The target was a cytochrome c from Pseudomonadota. The binding site lay on its helices, where acidic side chains were interspersed with exposed nonpolar, polar and basic ones. No experiments informed this work, and all structures and effects on binding were predicted by computation.

Target sequence: MANKTLLITALLCSCTFARAETDARQLVELPEMMQTHMMSNMRDHLQAINEIITYLADGNLDKAAVIAEQRLGMSSLDEHGASHMAGFMPEGMRNAGTEMHKAASRFALKAEEGELLPAYAMLKEITAACVACHAHYRIR

Starting sequence of the 68-residue minibinder: MSELKLLRRALIKAKLETGDPEISKAIALVMKNPDGEEAIEVFKKLSPEDQKAVAEQLRELRKEEEAR

Folding the sequences together gives this model.
């Protein structure tokens, strides 16, 4: 009885310590409407990445390229309101966002060439930009 | 490579180099409208500076195809 209770309590305490003491990410204060829009963009980006990976896994590099350019590429930049939000973002966050869109366009161009491994190599540039932003910034 | 695909690729490359938002709109329109006539009209509405950037990328892409 007492030993099992102590074990459960210790596990819960360990989880709270790790979260509270290690979050070095910079809080980016956005107006509430922009925060909601940013959260929606992040969900949309995850869905786009999943669709890209799905088409690559199916061997349909042309459709992977179309999705990447339309959803993540430089042509999608104004759709997500990126220019309007840029004034509220730290420079490092803006740079990571721009690099993600550029990397997605480079992936689309490479995937249209029809070779899986070179397209896969460009895909890592997309996700590296995602990691660069999410490792350093938070909006809540 | 079809002329529509070449134009679409040239628009993307020009956007990567210039950053001009009008090229972004052109890419989006071309990707929604697979008709080559509409793509030519989209190109013609670009500024002279953007047309020059896109035309340069088209020349480079055609040279790459000729080298194959």
């Amino acid at each position: 009885m007492a030993n099992k209770t102590l074990l459960i309590t210790a596990l819960l305490c360990s989880c709270t310590f790790a979260r509270a003491e290690t979050d070095a990410r910079q809080l980016v204060e956005l107006p509430e409407m922009m925060q909601t829009h940013m959260m929606s963009n992040m969900r949309d980006h995850l869905q786009a990445i999943n669709e890209i990976i799905t088409y690559l896994a199916d061997g349909n590099l042309d459709k992977a390229a179309v999705i990447a350019e339309q959803r993540l590429g430089m042509s999608s930049l104004d759709e997500h309101g990126a220019s309007h939000m840029a004034g509220f973002m730290p420079e490092g966050m803006r740079n990571a966002g721009t690099e993600m869109h550029k990397a997605a366009s480079r992936f689309a161009l490479k995937a249209e060439e029809g070779e899986l491994l070179p397209a896969y190599a460009m895909l890592k540039e997309i996700t590296a930009a995602c990691v660069a932003c999410h490792a350093h910034y938070r909006i809540r | 490579m079809s002329e529509l695909k070449l134009l679409r690729r040239a628009l993307i490359k020009a956007k990567l180099e210039t950053g001009d938002p009008e090229i972004s709109k052109a890419i989006a329109l071309v990707m929604k409208n697979p008709d080559g006539e509409e793509a030519i009209e989209v190109f013609k509405k670009l500024s002279p500076e953007d047309q020059k950037a896109v035309a340069e990328q088209l020349r480079e892409l055609r040279k790459e195809e000729e080298a194959r």

The binder's first helix lay against target Leu109, Glu112 and Glu113 and extended to Lys102 and Ser105, while its second helix faced target Val66, Glu69, Gln70, Met74 and Ser75. Each candidate was made from, and compared with, the best binder so far, termed the template.

The first candidate, p.Ser24Gly/p.Ile27Glu/p.Ala28Leu, had far lower predicted affinity. In the binder's second helix, Ser24 had hydrogen-bonded to the backbone of target Met74, Ile27 had rested against target Glu69 and Ser75, and Ala28 had grazed target Ser75. The mutant could not be placed reliably. Repulsion between the new glutamate and target Glu69 was a plausible cause, although the mutations were not separated.

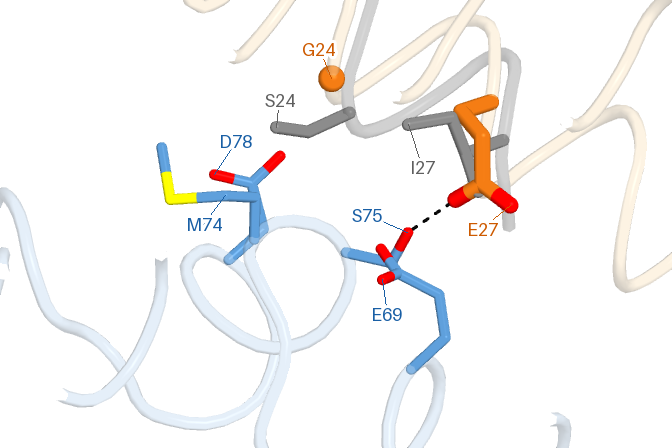
The p.Ile27Glu and p.Ser24Gly sites, with old side chains in gray, new ones in orange, and target Glu69, Met74, Ser75 and Asp78 in blue. Throughout, dashed lines are the polar contacts of just the one model drawn; the text follows the consensus of the predictions, so the two can differ.

With p.Lys15Pro, predicted affinity was much lower. Binder Lys15 had leaned on target Met74 from the first helix, and no dependable binding mode emerged after its replacement. Proline lacks the amide hydrogen needed for helical hydrogen bonding, so it may have distorted the helix as well as removing that contact.

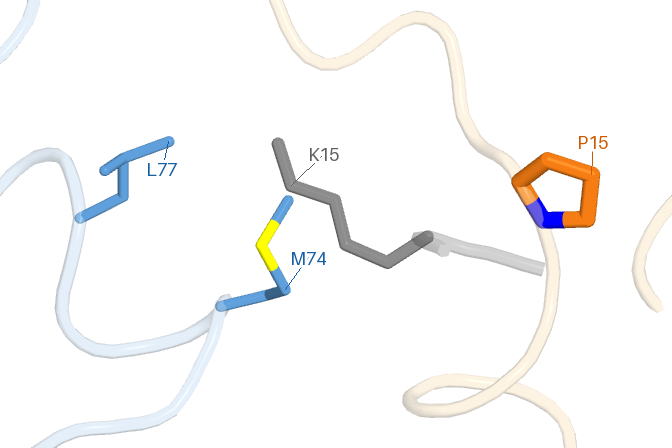
The p.Lys15Pro variant laid onto the template's pose, with target Met74 and Leu77.

The pair p.Leu16Arg/p.Met31Leu lowered predicted affinity sharply. Binder Leu16 had sat against target Lys102 and Ser105, and binder Met31 against target Val66, Glu69 and Gln70. The new complex was too uncertain for contacts to be assigned. An arginine near target Lys102 and Arg106 could have brought like charges together, but this candidate alone could not apportion the loss.

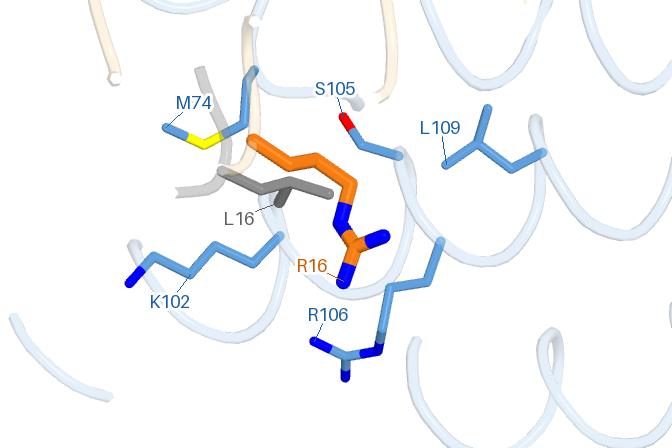
The p.Leu16Arg site among target Met74, Lys102, Ser105, Arg106 and Leu109.

Predicted affinity was essentially unchanged by p.Lys5His/p.Arg9Tyr/p.Lys15Leu, and the template was kept. Binder His5 touched target Asp62 and hydrogen-bonded to Glu112, against which the lysine had rested. Binder Tyr9 gave up arginine's salt bridges to target Glu112 and Glu113 and its hydrogen bond to the Leu109 backbone, but lay against Leu109 and Glu113 and hydrogen-bonded to the latter. Binder Leu15 kept target Met74 and added Ser75. Elsewhere, binder Arg8 gained a salt bridge to target Asp62, while binder Ile27 lost its packing. The gains and losses apparently offset each other.

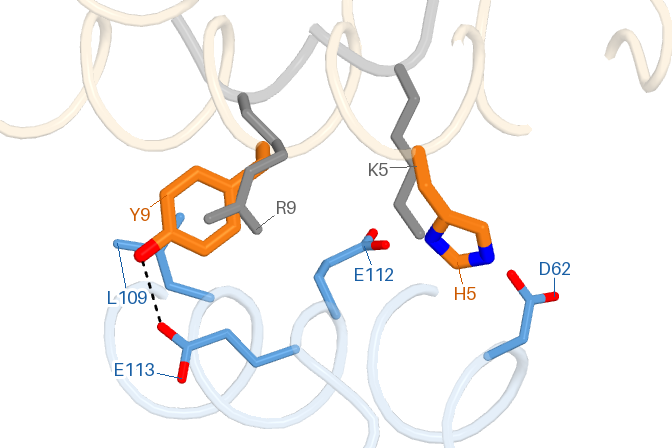
The p.Arg9Tyr and p.Lys5His sites with target Asp62, Leu109, Glu112 and Glu113.

For p.Ile12Leu/p.Leu16Ile, the prediction was a far lower affinity. In the first helix, binder Ile12 had fitted against target Glu69 and Leu109, one turn from the contact between binder Leu16 and target Lys102 and Ser105. The candidate had no well-defined position on the target. Both exchanges preserved size and hydrophobicity, which suggested that side-chain branching mattered here.

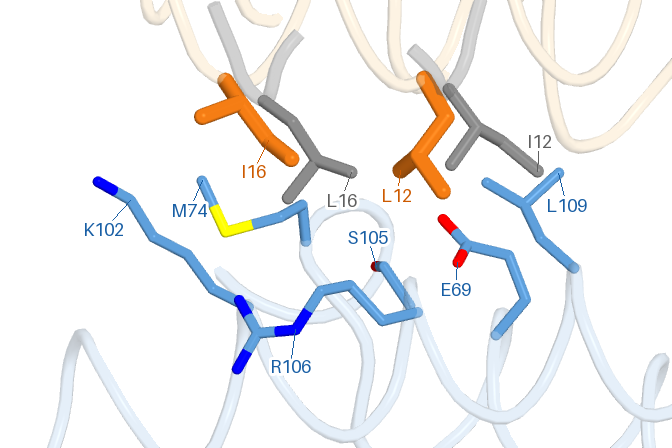
The p.Ile12Leu and p.Leu16Ile sites with target Glu69, Lys102, Ser105 and Leu109.

On its own, p.Ile12Leu also gave much lower predicted affinity. Again, no trustworthy complex was obtained. This mutation was therefore sufficient for a large loss, leaving the separate effect of p.Leu16Ile unknown. Isoleucine branches closer to the backbone than leucine, and that shape probably suited the surface formed by target Glu69 and Leu109.

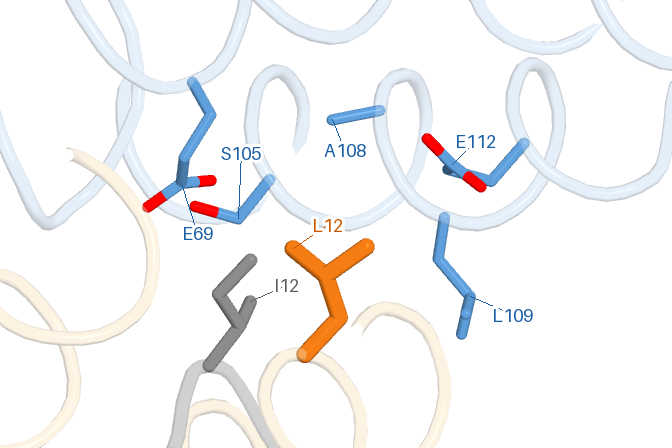
The p.Ile12Leu site with target Glu69, Ser105, Ala108, Leu109 and Glu112.

The combination p.Ile12Leu/p.Met31Arg had lower predicted affinity than the template, although the drop was smaller than with p.Ile12Leu alone. Arginine replaced a binder methionine that had touched target Val66, Glu69 and Gln70, and attraction to Glu69 might have compensated in part. The binding geometry remained unresolved, so no contact supported that idea.

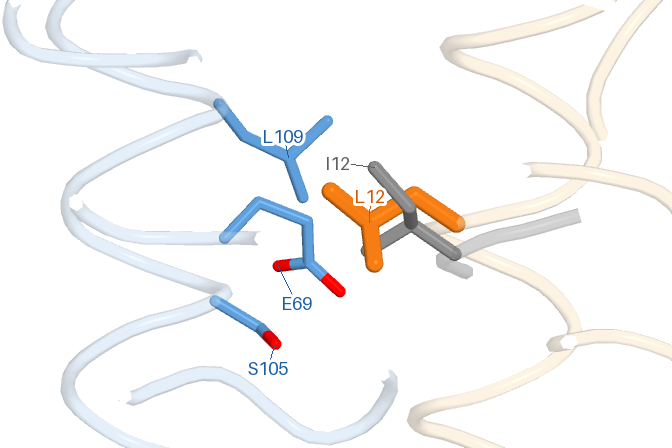
The p.Ile12Leu site beside target Glu69, Ser105 and Leu109.

Predicted affinity was higher with p.Ala28Met, and this candidate became the template. Binder Ala28 had scarcely reached target Ser75, whereas methionine settled against both Gln70 and Ser75. Target Asp78 also joined the interface, through a salt bridge with binder Lys15, packing with binder Pro21 and a hydrogen bond with binder Ser24. The long, flexible side chain probably filled unused space and helped seat the second helix.

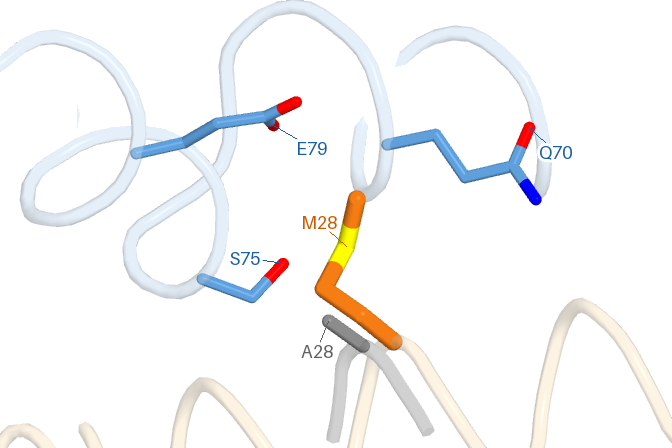
The p.Ala28Met site with target Gln70, Ser75 and Glu79.

Adding p.Ser24Gly/p.Met31Leu raised predicted affinity again, and both mutations were carried forward. Binder Ser24 had touched target Ser75 and hydrogen-bonded to Asp78, while glycine only brushed Ser75. Binder Leu31 retained methionine's contacts with target Val66, Glu69 and Gln70. The contacts did not explain the gain, though the less flexible leucine might have been cheaper to immobilize. Each mutation had appeared in an earlier unfavorable candidate, suggesting that its partners or the older template accounted for those losses.

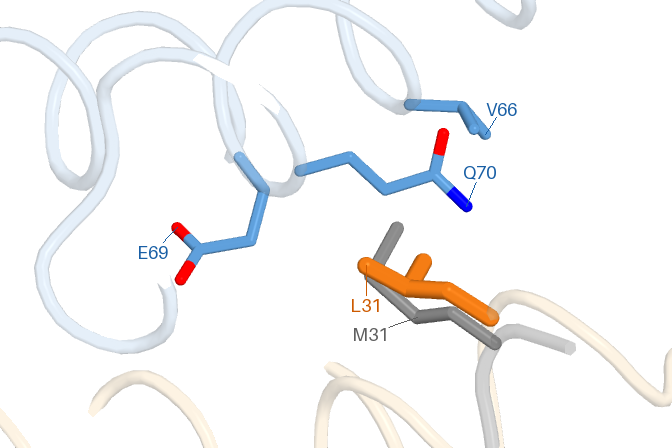
The p.Met31Leu site with target Val66, Glu69 and Gln70.

The candidate p.Leu11Met/p.Lys15Asn/p.Lys25Arg showed higher predicted affinity and replaced the template. Binder position 11 made no persistent contact with either side chain. Binder Asn15 lost lysine's salt bridge to target Asp78 and only skimmed Met74 and Ser75, and binder Ile27 lost contact with target Glu69. However, binder Arg25 lay against target Asp78 and formed a salt bridge with it, where Lys25 had been unengaged. The second helix may have offered a better approach to this aspartate, but no mutation was tested alone.

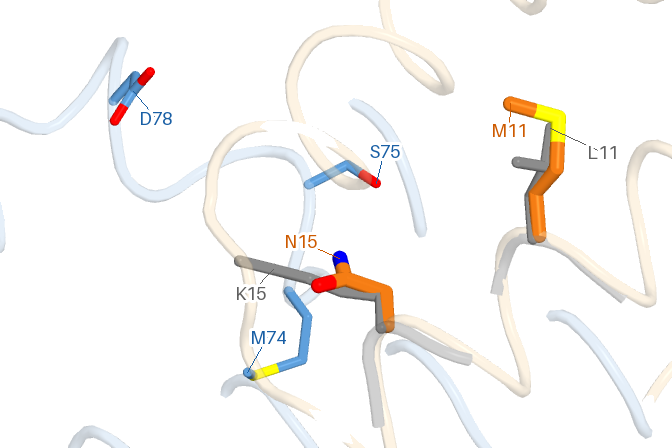
The p.Lys15Asn and p.Leu11Met sites with target Met74, Ser75 and Asp78.

The charge reversal p.Glu38Lys left predicted affinity about the same and was not retained. Neither side chain at this position in the binder's third helix engaged the target consistently. Extra positive charge seemed to offer little when placed away from the acidic residues of the site.

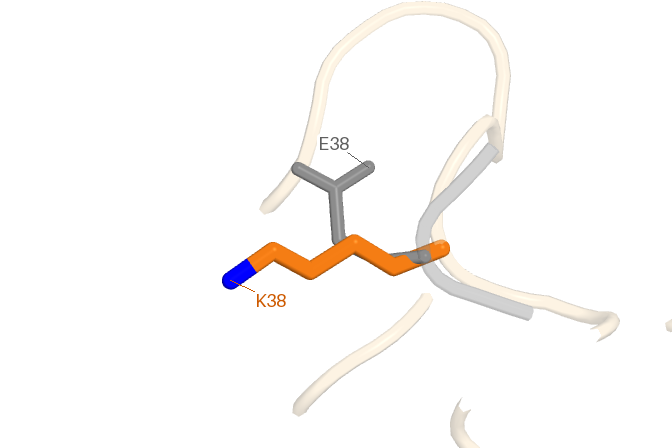
The p.Glu38Lys site, with no target residue near enough to be drawn.

Lower predicted affinity followed p.Arg8Lys/p.Met28Glu. Binder Lys8 preserved the salt bridge to target Glu112, and binder Ile27 regained target Glu69. Binder Glu28, however, lost methionine's packing against target Gln70 and Ser75 and put a negative charge near target Glu79. Lost packing and repulsion were the likelier explanation, although a cost from the lysine could not be excluded.

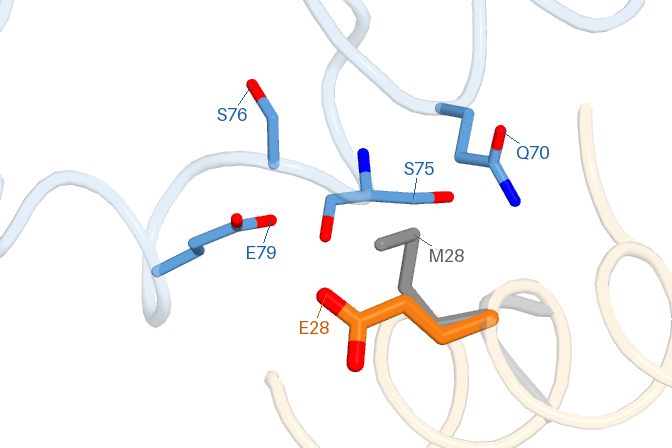
The p.Met28Glu site with target Gln70, Ser75, Ser76 and Glu79.

With p.Glu66Ala, predicted affinity was comparable to that of the template, which stayed in place. Binder Glu66 lay in the fourth helix and had no lasting contact with the target, nor did the alanine. This was consistent with a side chain that contributed little to recognition.

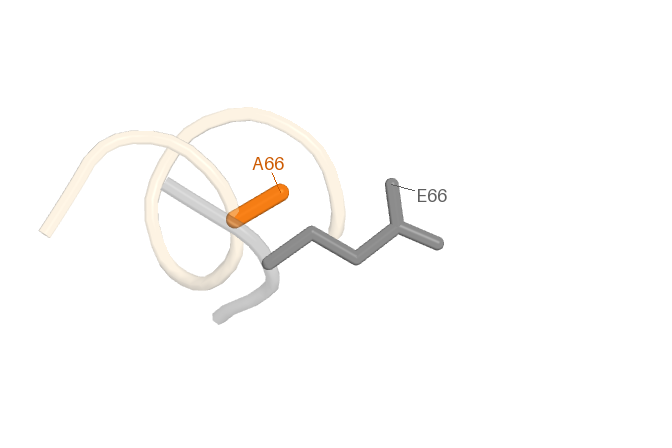
The p.Glu66Ala site, with no target residue within drawing range.

The mutations p.Lys13Arg/p.Ile27Thr/p.Arg59Lys made no appreciable difference to predicted affinity and were not adopted. Binder Arg13 lay against target Leu109 as lysine had, binder Thr27 maintained the contact with target Ser75, and binder position 59 stayed outside the interface. Each exchange conserved a feature that may have sufficed: a long aliphatic stem at 13, branching near the backbone at 27 and positive charge at 59.

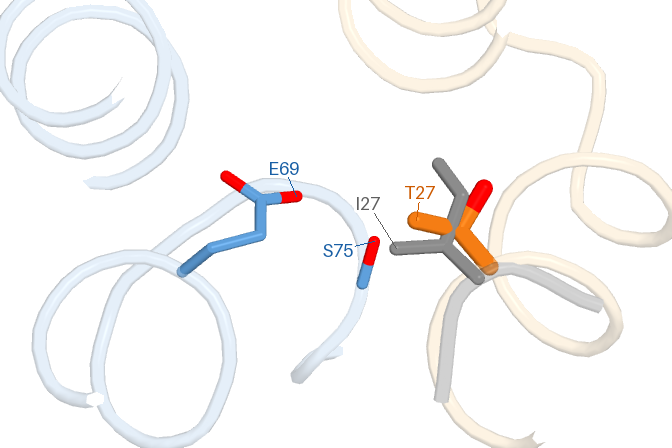
The p.Ile27Thr site with target Glu69 and Ser75.

Predicted affinity was lower for p.Arg8Leu/p.Gly24Ser. Binder Leu8 could not reproduce arginine's salt bridge to target Glu112 and found no other stable partner. The restored binder Ser24 hydrogen-bonded to the backbone of target Met74 and touched Ser75. Loss of the charge pair was a reasonable explanation, but the serine also reversed part of an earlier gain, so either mutation could have contributed.

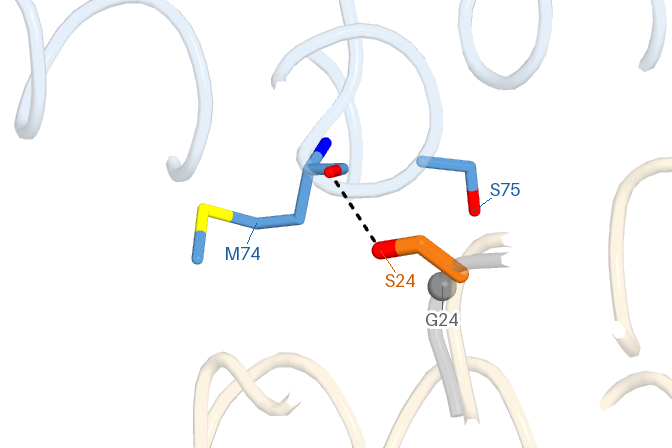
The p.Gly24Ser site with target Met74 and Ser75.

The truncation p.Leu31Ala lowered predicted affinity. In this template, binder Leu31 had nestled against target Glu69 and Gln70 and shared a backbone hydrogen bond with Gln70. Alanine retained only a glancing contact with that glutamine. This single mutation indicated that nonpolar bulk was useful here, probably because it covered the aliphatic portions of these polar target side chains.

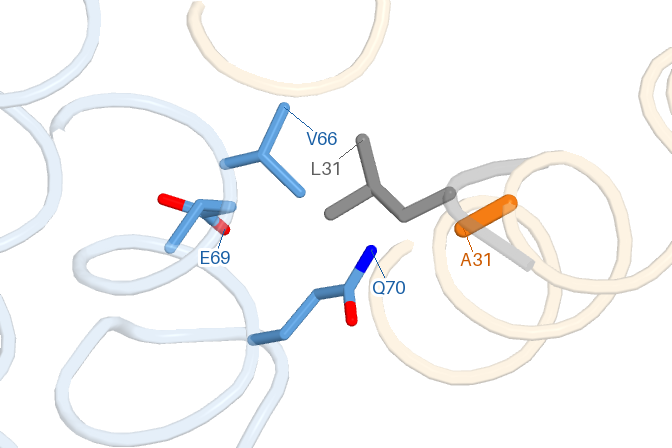
The p.Leu31Ala site with target Val66, Glu69 and Gln70.

A far lower affinity was predicted for p.Lys5Glu/p.Ile12Gln/p.Met28Ser. Binder Lys5 had formed a salt bridge with target Asp62 and had both touched Glu112 and hydrogen-bonded to its backbone; glutamate kept none of these interactions. Binder Gln12 still met target Glu69 and Leu109, but with a polar group, and binder Ser28 traded methionine's packing for a hydrogen bond to the backbone of target Ser75. Binder Arg9 also lost its salt bridge to target Glu113, while binder Leu16 gained contact with target Arg106. Charge repulsion and poorer nonpolar packing probably acted together.

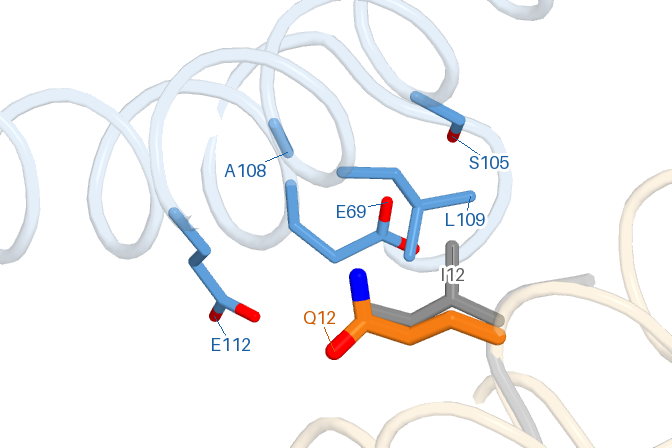
The p.Ile12Gln site with target Glu69, Ser105, Ala108, Leu109 and Glu112.

The candidate p.Gly24Thr/p.Ile27Arg/p.Lys32Ser was much lower in predicted affinity. The binder shifted on the target, its Arg27 failed to keep isoleucine's contact with target Ser75, and its Leu31 lost packing against target Gln70. Binder Thr24 grazed target Met74 instead of Ser75, while binder Ser32, like the lysine before it, made only marginal contact. Larger side chains at 24 and 27 may have prevented the second helix from lying close to the target.

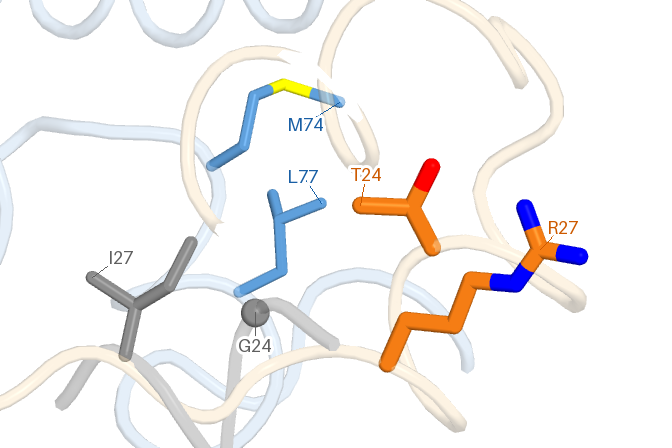
The p.Ile27Arg and p.Gly24Thr sites with target Met74 and Leu77, the template binder laid onto the new pose.

For p.Lys32Ile, predicted affinity was lower. Both side chains at binder position 32 made only slight contact with target Gln70, so the contacts offered no clear explanation. Lysine may have been preferable at this edge for its solvation, its helix propensity or its longer-range attraction to an acidic surface.

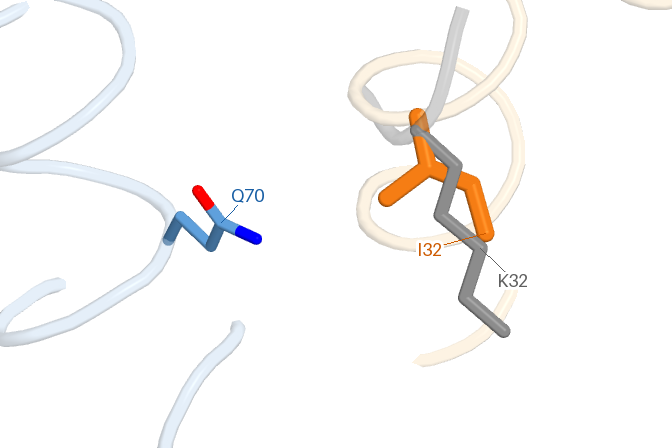
The p.Lys32Ile site beside target Gln70.

The best design overall was the template established by the tenth candidate. It carried p.Leu11Met/p.Lys15Asn/p.Ser24Gly/p.Lys25Arg/p.Ala28Met/p.Met31Leu, had a confidently modelled interface, and was far higher in predicted affinity than the starting binder.

Final sequence: MSELKLLRRAMIKANLETGDPEIGRAIMLVLKNPDGEEAIEVFKKLSPEDQKAVAEQLRELRKEEEAR

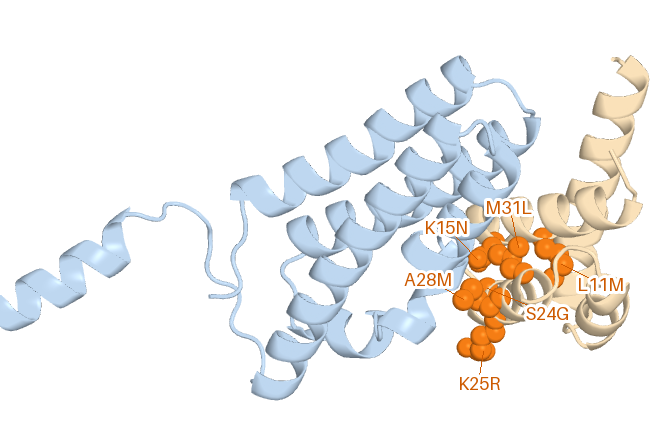
The whole final complex, with the target in pale blue, the binder in pale orange and side chains that differ from the start as orange spheres.

Taken together, the predictions favored a binder that combined closely fitted nonpolar side chains with basic residues facing the target's carboxylates. On the first helix, binder Lys5, Arg8 and Arg9 paired with the acidic patch of target Asp62, Glu112 and Glu113, although a candidate with hydrogen-bonding histidine and tyrosine at 5 and 9 was tolerated. Binder Ile12 was preferred against target Glu69 and Leu109, where even leucine was a poor substitute. Beside it, lysine or arginine at binder position 13 covered target Leu109, and binder Leu16 met target Lys102 and Ser105.

On the second helix, the predictions favored substantial nonpolar side chains, binder Met28 and Leu31, over target Glu69, Gln70 and Ser75, with isoleucine or threonine accepted at binder position 27 and lysine preferred to isoleucine at 32. Binder Gly24 and Arg25, the latter paired with target Asp78, were supported only as parts of combined changes, and mutations in the third and fourth helices brought no evident benefit. The clearest changes to avoid in the binder were proline at 15, altered branching at 12 and truncation at 31. Combined mutations also argued against acidic residues at 5, 27 or 28, arginine at 16 or 27, and loss of the positive charge at 8.